The target is an AraC family transcriptional regulator from Bradyrhizobium.

Target sequence: MKWKGRHADIMARFEEALAVRNEGHLNLSGLCATIGVPERTLRLCCAEFLGISPGRYHLLRRLNRARSALRRANPDTASVSEIARDHQFTELGRFAVAYRAVFGETPSSTLRRVSNGTE

Starting nanobody (VHH), numbered sequentially along the chain: QVQLVESGGGLVQAGGSLRLSCAASRRLSSFISMAWFRQAPGKEREFVAKIYIRPGVATYGDSVKGRFTISRDKGKNTVYLQMDSLKPEDTAVYYCAANEFIPRADDPEDADYWGQGTQVTVSS

This is the structural model for those sequences.
């Protein structure tokens, strides 16, 4: 369908634009200007493709990148607070709450690689 | 928690076709995207194809574009890879992957879940 092709192009540009951004607060109007679409159009594409808002997706993306960093880090030398700040989370308590809500474990558990033997 | 089980691999002559299946133990709608990767002996794991589960929209790696088609059947909790015009260079173990949180499928480190793989061998 013609409209699905256009929305797929918008999603690709959105993902590319987020991949180069390293900011905690999503400047949605600036992002929309960069990718060349109205804010309403981006929100519709995100609802269609992801089932969530652009801001929610940006948060999930940052949390997932922080989890990847925690998984790779040396638990003897790395800190949860440093990794959270590297991903633009300025309040550790709020980060930990959001992280647990999304992943079902604490950031400290991920860093320590607490093994449960399940996949 | 989540199991992805690939099937449909095997031996096929060059120019032939195969269809791979990836059955998920969880509803497909719980994933943002699913993908296929492949790995030949001595090589890095290579992105093959991704599908956004909600709209059913696909993207492909350059080496398979026009020959491979990814699709999904939400009713069967299964993602498919139709492989046509197969070449010996397509010989690899094919892995199904799923992303629950972000739909970047071109980096294998971003996948949240992996299958165990199915062998595809294309003879010349």
């Amino acid at each position: 369908m013609k409209w699905k092709g256009r929305h797929a192009d918008i999603m690709a540009r959105f993902e590319e634009a987020l991949a180069v951004r390293n900011e905690g607060h999503l400047n949605l109007s600036g992002l929309c200007a960069t990718i060349g679409v109205p804010e309403r159009t981006l929100r519709l594409c995100c609802a269609e493709f992801l089932g969530i808002s652009p801001g929610r997706y940006h948060l999930l993306r940052r949390l997932n990148r922080a989890r990847s960093a925690l998984r790779r880090a040396n638990p003897d030398t790395a800190s949860v607070s440093e990794i959270a700040r590297d991903h633009q989370f300025t309040e550790l308590g709020r980060f930990a709450v959001a992280y647990r809500a999304v992943f079902g474990e604490t950031p400290s558990s991920t860093l320590r690689r607490v093994s449960n033997g399940t996949e | 928690q989540v199991q992805l089980v690939e099937s449909g691999g095997g031996l096929v002559q060059a120019g032939g076709s195969l269809r791979l299946s990836c059955a998920a133990s969880r509803r497909l709608s719980s994933f943002i995207s699913m993908a296929w990767f492949r790995q030949a002996p001595g090589k890095e794991r290579e992105f093959v194809a991704k599908i956004y589960i909600r709209p059913g929209v696909a993207t492909y790696g350059d080496s398979v574009k026009g020959r491979f088609t990814i699709s999904r059947d939400k009713g069967k909790n299964t993602v498919y890879l139709q492989m046509d015009s197969l070449k010996p260079e397509d010989t690899a173990v094919y892995y199904c992957a799923a992303n629950e949180f972000i739909p970047r499928a071109d980096d294998p480190e971003d996948a949240d879940y992996w299958g165990q793989g199915t062998q595809v061998t294309v003879s010349s």

Every structure and binding outcome here is a computational prediction, not a measurement.

## Variant 1: Y52W/R54T/V57M

These mutations replace three CDR2 residues gathered around the target's Phe49. The binder's Tyr52 also hydrogen-bonds to target Glu15, and its Arg54 to the backbone of target Ala47. Predicted affinity falls. The nanobody no longer has a reliable pose, so contacts cannot tell us which mutation is responsible.

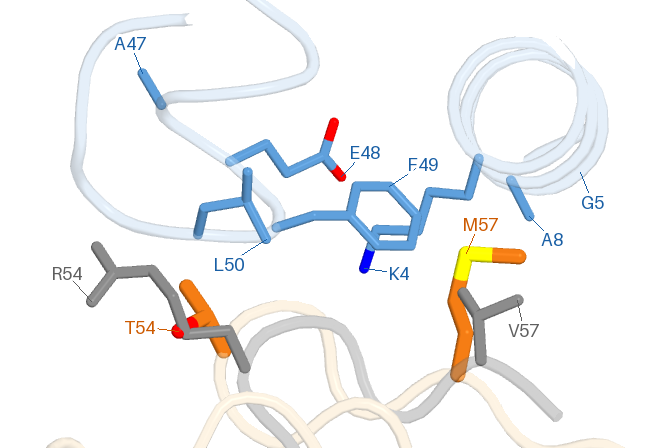
R54T and V57M near target Ala47, Glu48 and Phe49, with old side chains gray, new ones orange and target residues blue. These views use one predicted model apiece and draw its polar contacts as dashes; the text follows the consensus of the predictions, so the two can differ.

## Variant 2: D110Y

Asp110, in CDR3, only grazes the target's Asn64. With tyrosine there, predicted affinity holds steady. Tyr110 hydrogen-bonds to target Arg65, and the binder's Arg104 settles against target Glu15, but neither contact brings an evident net benefit.

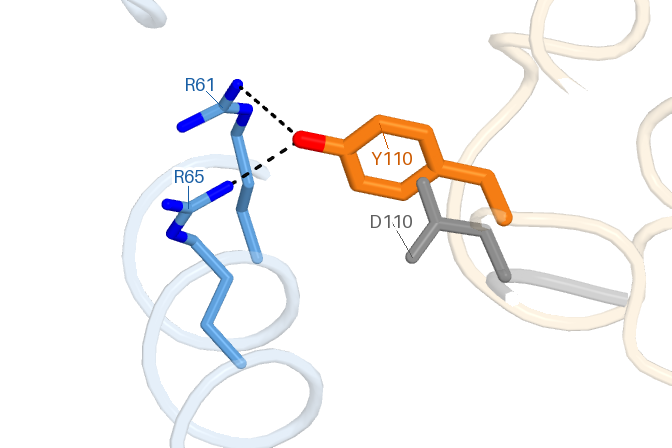
D110Y beside target Arg61 and Arg65.

## Variant 3: I102T

The binder's Ile102, which rests on target Arg61 and Asn64, becomes a smaller, polar threonine. Predicted affinity is about the same. Thr102 keeps only the Arg61 contact, and the binder's Asp112 loses its salt bridge to target Arg67. Both losses seem tolerable here.

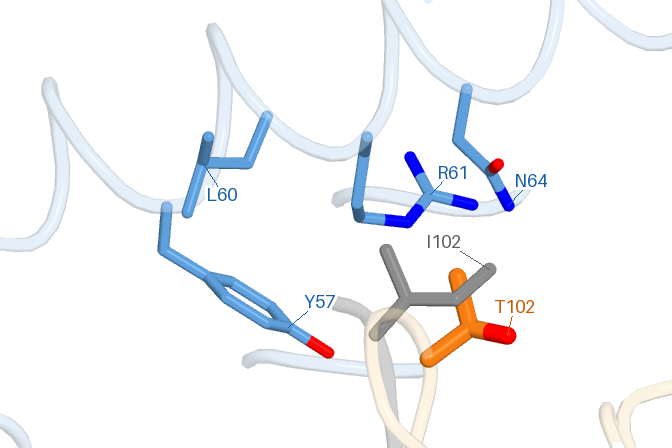
I102T among target Tyr57, Leu60, Arg61 and Asn64.

## Variant 4: Y52R

Arginine replaces the binder's Tyr52, which touches target Phe49 and hydrogen-bonds to Glu15. Predicted affinity falls sharply, and no convincing pose emerges. Arginine could in principle pair with the glutamate, but it probably cannot reproduce the ring's fit against Phe49.

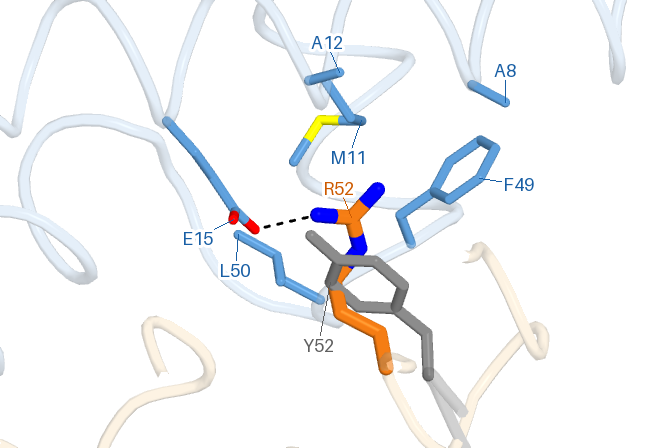
Y52R near target Met11, Glu15 and Phe49.

## Variant 5: P103A

Pro103 in CDR3 lies against the target's Leu50 and Tyr57. Changing it to alanine raises predicted affinity. Ala103 trades that packing for a hydrogen bond between its backbone and Tyr57, perhaps because removing the proline ring frees the backbone to make it. This design becomes the template for further mutations.

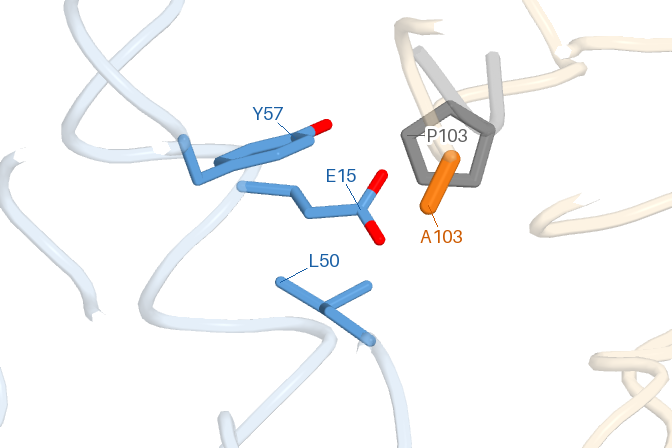
P103A with target Glu15, Leu50 and Tyr57.

## Variant 6: Y52N/V57T/R104G

The template's Tyr52 and Val57 both contact target Phe49. Its Arg104 makes a backbone hydrogen bond to target Glu15, while sitting near the like charges of target Arg61 and Arg65. Replacing all three brings a steep fall in predicted affinity.

Asn52 still meets Phe49, but Thr57 hardly reaches it, and Gly104 only brushes Glu15. Thinner packing and a floppier CDR3 may both contribute.

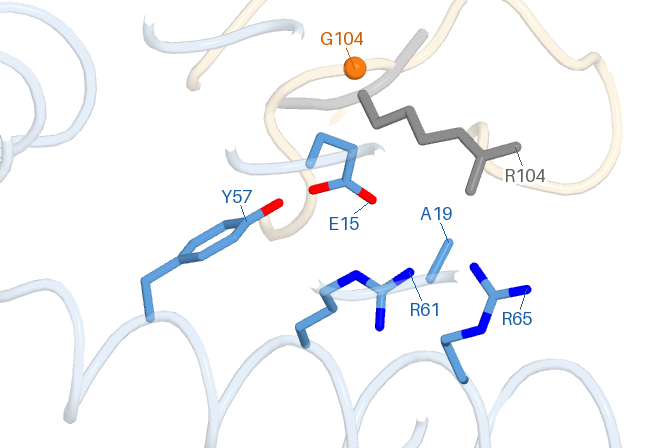
R104G near target Glu15, Arg61 and Arg65.

## Variant 7: F101W

Tryptophan replaces CDR3's Phe101, which leans on target Asn64 and Phe103. Predicted affinity barely moves. The larger ring keeps both contacts and adds target Val102, suggesting that this patch has room for bulk without rewarding it.

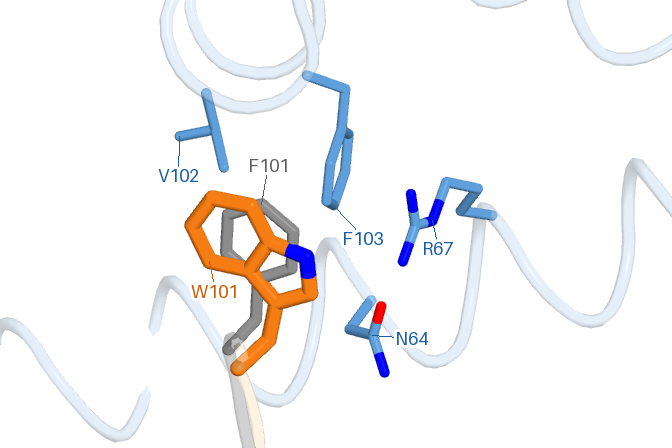
F101W beside target Asn64, Val102 and Phe103.

## Variant 8: K50R/Y52E/D107F

Of these binder residues, only Tyr52 has a steady contact in the template, with target Phe49. Predicted affinity falls a long way, and the complex cannot be modelled with confidence. Putting a charge beside Phe49 is a plausible cause, though the mutations cannot be separated.

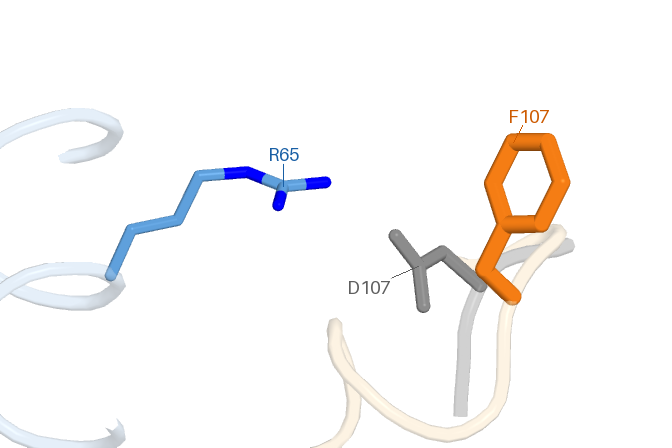
D107F near target Arg65, with the variant laid onto the earlier design's pose.

## Variant 9: F101L/A103T/D112L

In CDR3, Phe101 touches target Asn64 and Phe103, the Ala103 backbone bonds to target Tyr57, and Asp112 hydrogen-bonds to Asn64. With all three mutated, predicted affinity falls.

Leu101 sits on target Val102 and Phe103, but Thr103 and Leu112 make only glancing contacts, and the binder's Ile102 leaves target Arg61. The lost hydrogen bonds may account for some of the cost.

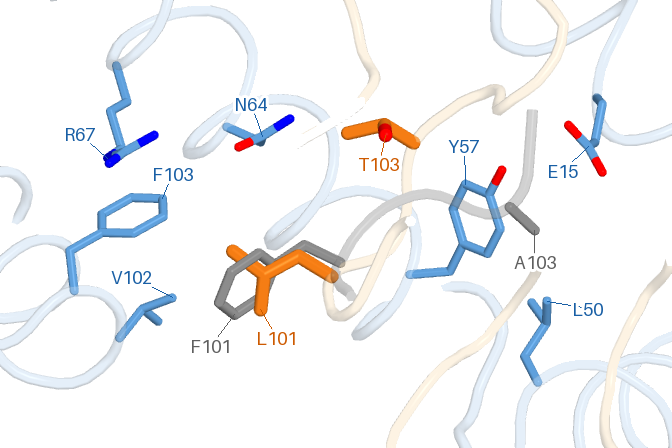
F101L and A103T with target Tyr57, Asn64, Val102 and Phe103.

## Variant 10: I32F

Ile32 in CDR1 nestles against the target's Leu50. When it becomes phenylalanine, predicted affinity falls steeply, leaving no trustworthy pose. The rigid ring is probably too large for a space that suits an aliphatic side chain.

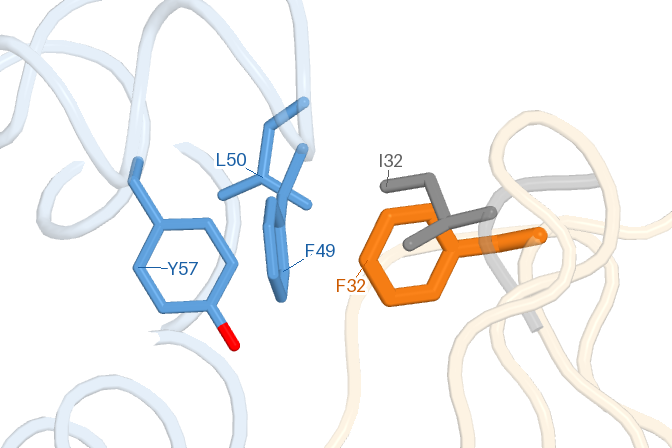
I32F beside target Phe49, Leu50 and Tyr57.

## Variant 11: K50Y/Y52K/D107Q

This variant replaces the binder's Tyr52, on target Phe49, along with its Lys50 and Asp107, which lack stable partners. Predicted affinity falls. Lys52 still lies on Phe49, Tyr50 and Gln107 remain unengaged, and binder Arg54 gains a hydrogen bond to the backbone of target Glu48. The missing ring at position 52 is again a suspect.

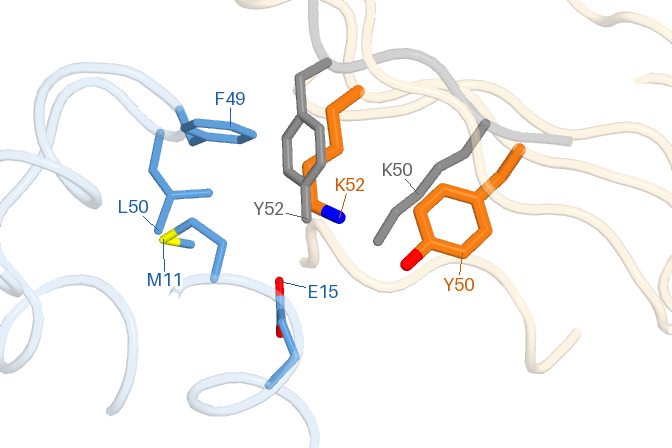
Y52K and K50Y near target Met11, Glu15 and Phe49.

## Variant 12: I32L/I102A/D110S

The template's Ile32 touches target Leu50, its Ile102 touches target Arg61, and its Asp110 forms a salt bridge with target Arg65. The three mutations leave predicted affinity essentially unchanged.

Leu32 reaches target Leu50 and Tyr57, while Ala102 tucks against target Tyr57, Leu60 and Arg61. This broader packing may offset the lost salt bridge.

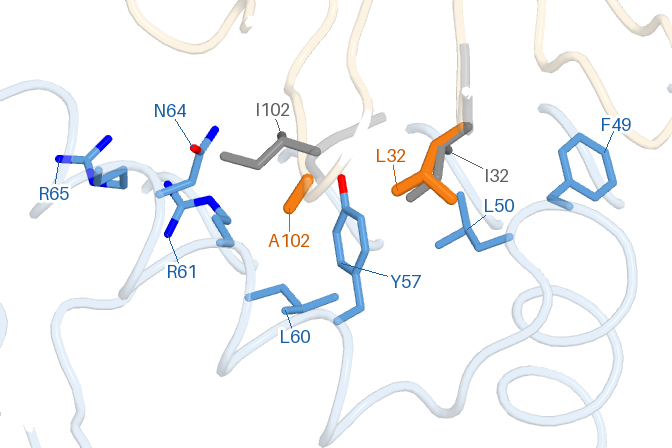
I102A and I32L with target Leu50, Tyr57, Leu60 and Arg61.

## Variant 13: D110Y

Tyrosine again replaces the binder's Asp110, now in a template where the aspartate pairs with target Arg65. Predicted affinity rises. Tyr110 only skims target Arg61 and Arg65, so its contacts do not explain the gain, although comparison with variant 2 suggests a dependence on P103A. The template now carries P103A/D110Y.

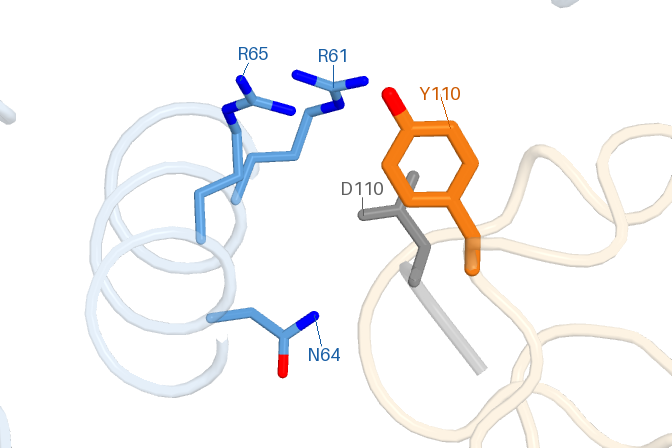
D110Y near target Arg61, Asn64 and Arg65.

## Variant 14: I102T

In the updated template, Ile102 rests on target Arg61 and Asn64. With threonine in its place, predicted affinity falls.

Thr102 hydrogen-bonds to target Tyr57, and binder Ala103 picks up target Glu15. The binder's Arg54 moves its hydrogen bond from the backbone of target Ala47 to that of Glu48, and its Asp112 loses a salt bridge to target Arg67. The rearrangement apparently costs more than it returns.

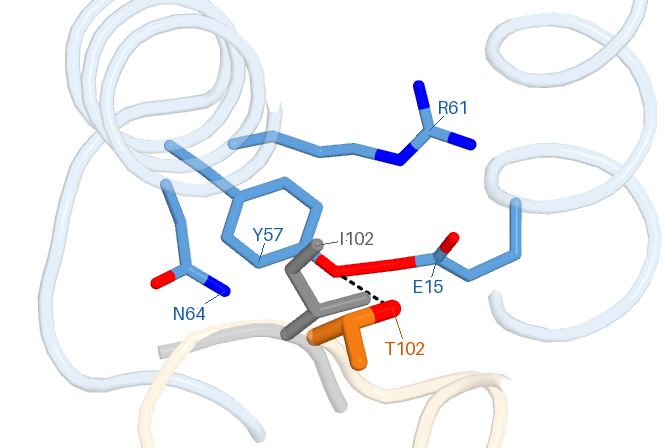
I102T among target Glu15, Tyr57, Arg61 and Asn64.

## Variant 15: R104E

This mutation reverses the charge of the binder's Arg104, which lies against target Glu15. Predicted affinity falls.

Glu104 does form salt bridges with target Arg61 and Arg65, and the binder's Glu109 and Tyr110 gain hydrogen bonds to target Ser68 and Arg65, respectively. Binder Phe101 loses target Asn64, but the contacts offer no clear explanation.

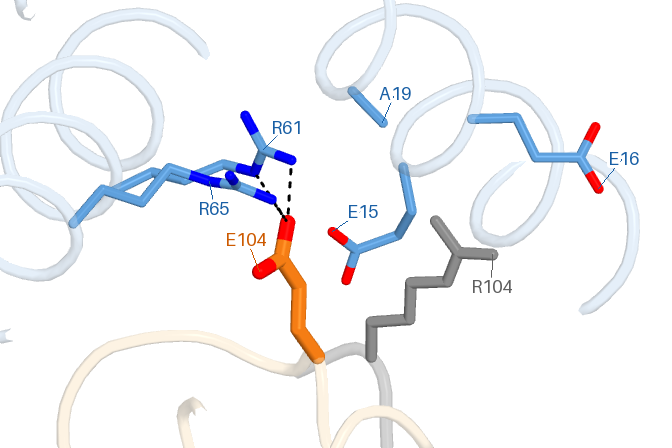
R104E with target Glu15, Arg61 and Arg65.

## Variant 16: I102T/R104E/E109L

The previous two mutations are combined with one at CDR3's Glu109, which has no lasting target contact. The template's Ile102 touches target Arg61 and Asn64, and its Arg104 touches target Glu15. Predicted affinity rises, and all three mutations join the template.

Thr102 fits against target Tyr57, Arg61 and Asn64. Glu104 forms salt bridges with target Arg61 and Arg65, despite the nearby negative charge of Glu15. Leu109 lies along target Arg72 and makes a backbone hydrogen bond to target Ser68. Since I102T and R104E each hurt alone, the leucine may anchor a loop position that suits them, but no variant isolates its effect.

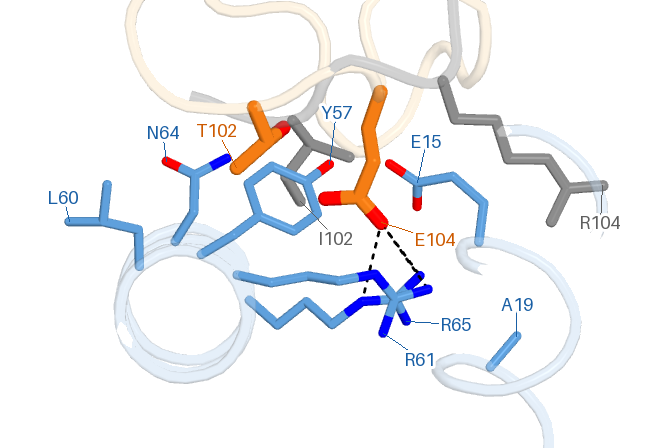
I102T and R104E among target Tyr57, Arg61, Asn64 and Arg65.

## Variant 17: E104V

Valine replaces the binder's Glu104, which pairs with target Arg61 and Arg65 but sits close to target Glu15. The fall in predicted affinity is large. Val104 merely grazes target Glu15 and Tyr57, while the binder's Arg54 and Leu109 lose target Phe49 and Arg72, respectively. In this template, the salt bridges appear to far outweigh any repulsion.

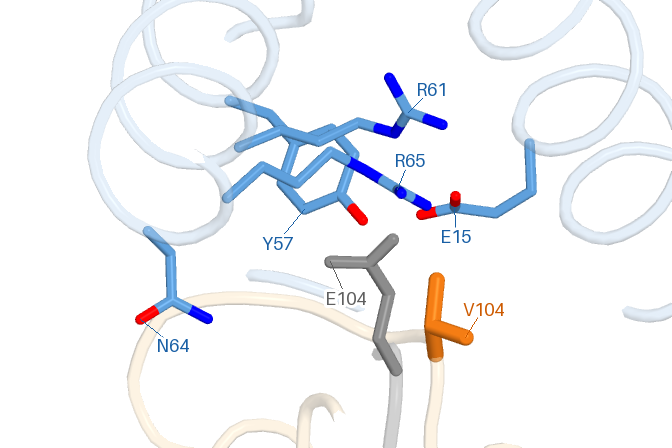
E104V near target Glu15, Tyr57, Arg61 and Arg65.

## Variant 18: V57P/F101W/Y110G

The binder's Val57 contacts target Lys4 and Phe49, and its Phe101 contacts target Val102 and Phe103. Its Tyr110 covers target Arg65 and Ser68, hydrogen-bonding to the arginine. Predicted affinity falls when all three change.

Pro57 meets target Ala8 and Phe49, Trp101 adds a hydrogen bond to the backbone of target Val102, and the Gly110 backbone bonds to target Asn64, Arg67 and Ser68. These gains may not repay the missing tyrosine and the contacts lost elsewhere with target Lys4, Phe49 and Arg61.

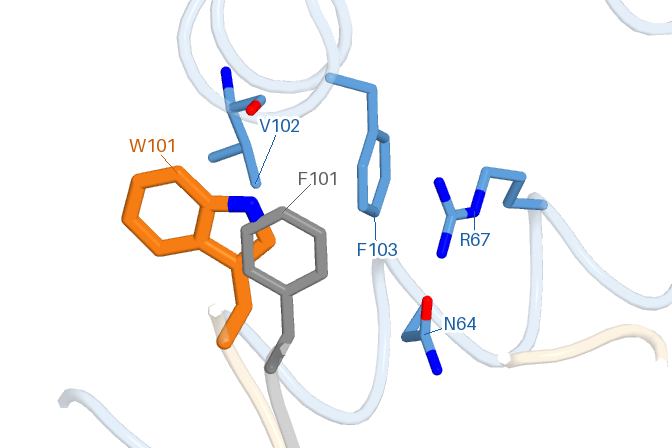
F101W with target Asn64, Arg67, Val102 and Phe103.

## What this target wants

The best design is variant 16, carrying I102T/P103A/R104E/E109L/D110Y. Its predicted affinity is far above that of the starting nanobody, and its interface is modelled with confidence.

Final sequence: QVQLVESGGGLVQAGGSLRLSCAASRRLSSFISMAWFRQAPGKEREFVAKIYIRPGVATYGDSVKGRFTISRDKGKNTVYLQMDSLKPEDTAVYYCAANEFTAEADDPLYADYWGQGTQVTVSS

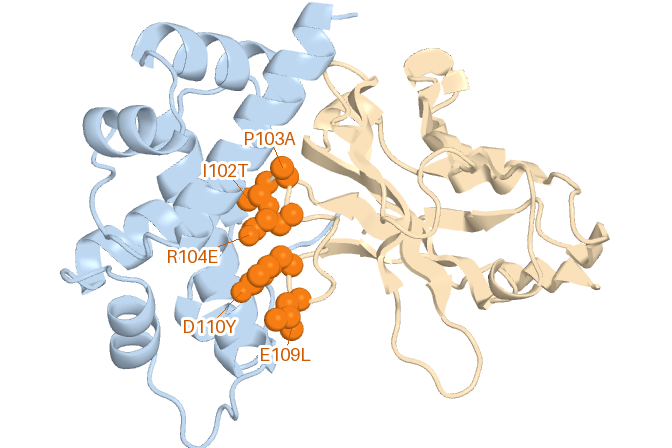
The final complex, with the target pale blue, the binder pale orange and side chains that differ from the start as orange spheres.

At the target's hydrophobic Phe49 and Leu50, the predictions favor an aliphatic binder residue at 32 and tyrosine at 52, supported by Arg54, Pro55 and Val57. An aromatic ring at binder position 101 suits target Val102 and Phe103, and alanine at binder position 103 allows a backbone bond to target Tyr57.

Along the target's arginine-rich stretch from Arg61 to Arg72, they favor the binder's Thr102, Glu104 and Leu109 as a set, with Tyr110 on target Arg65 and Asp112 paired with target Arg67.

They argue against phenylalanine at binder position 32, replacing Tyr52, introducing I102T or R104E alone, and exchanging Glu104 for valine once the set is in place. Extra contacts do not reliably raise predicted affinity, so CDR3 mutations are best judged alongside their neighbors.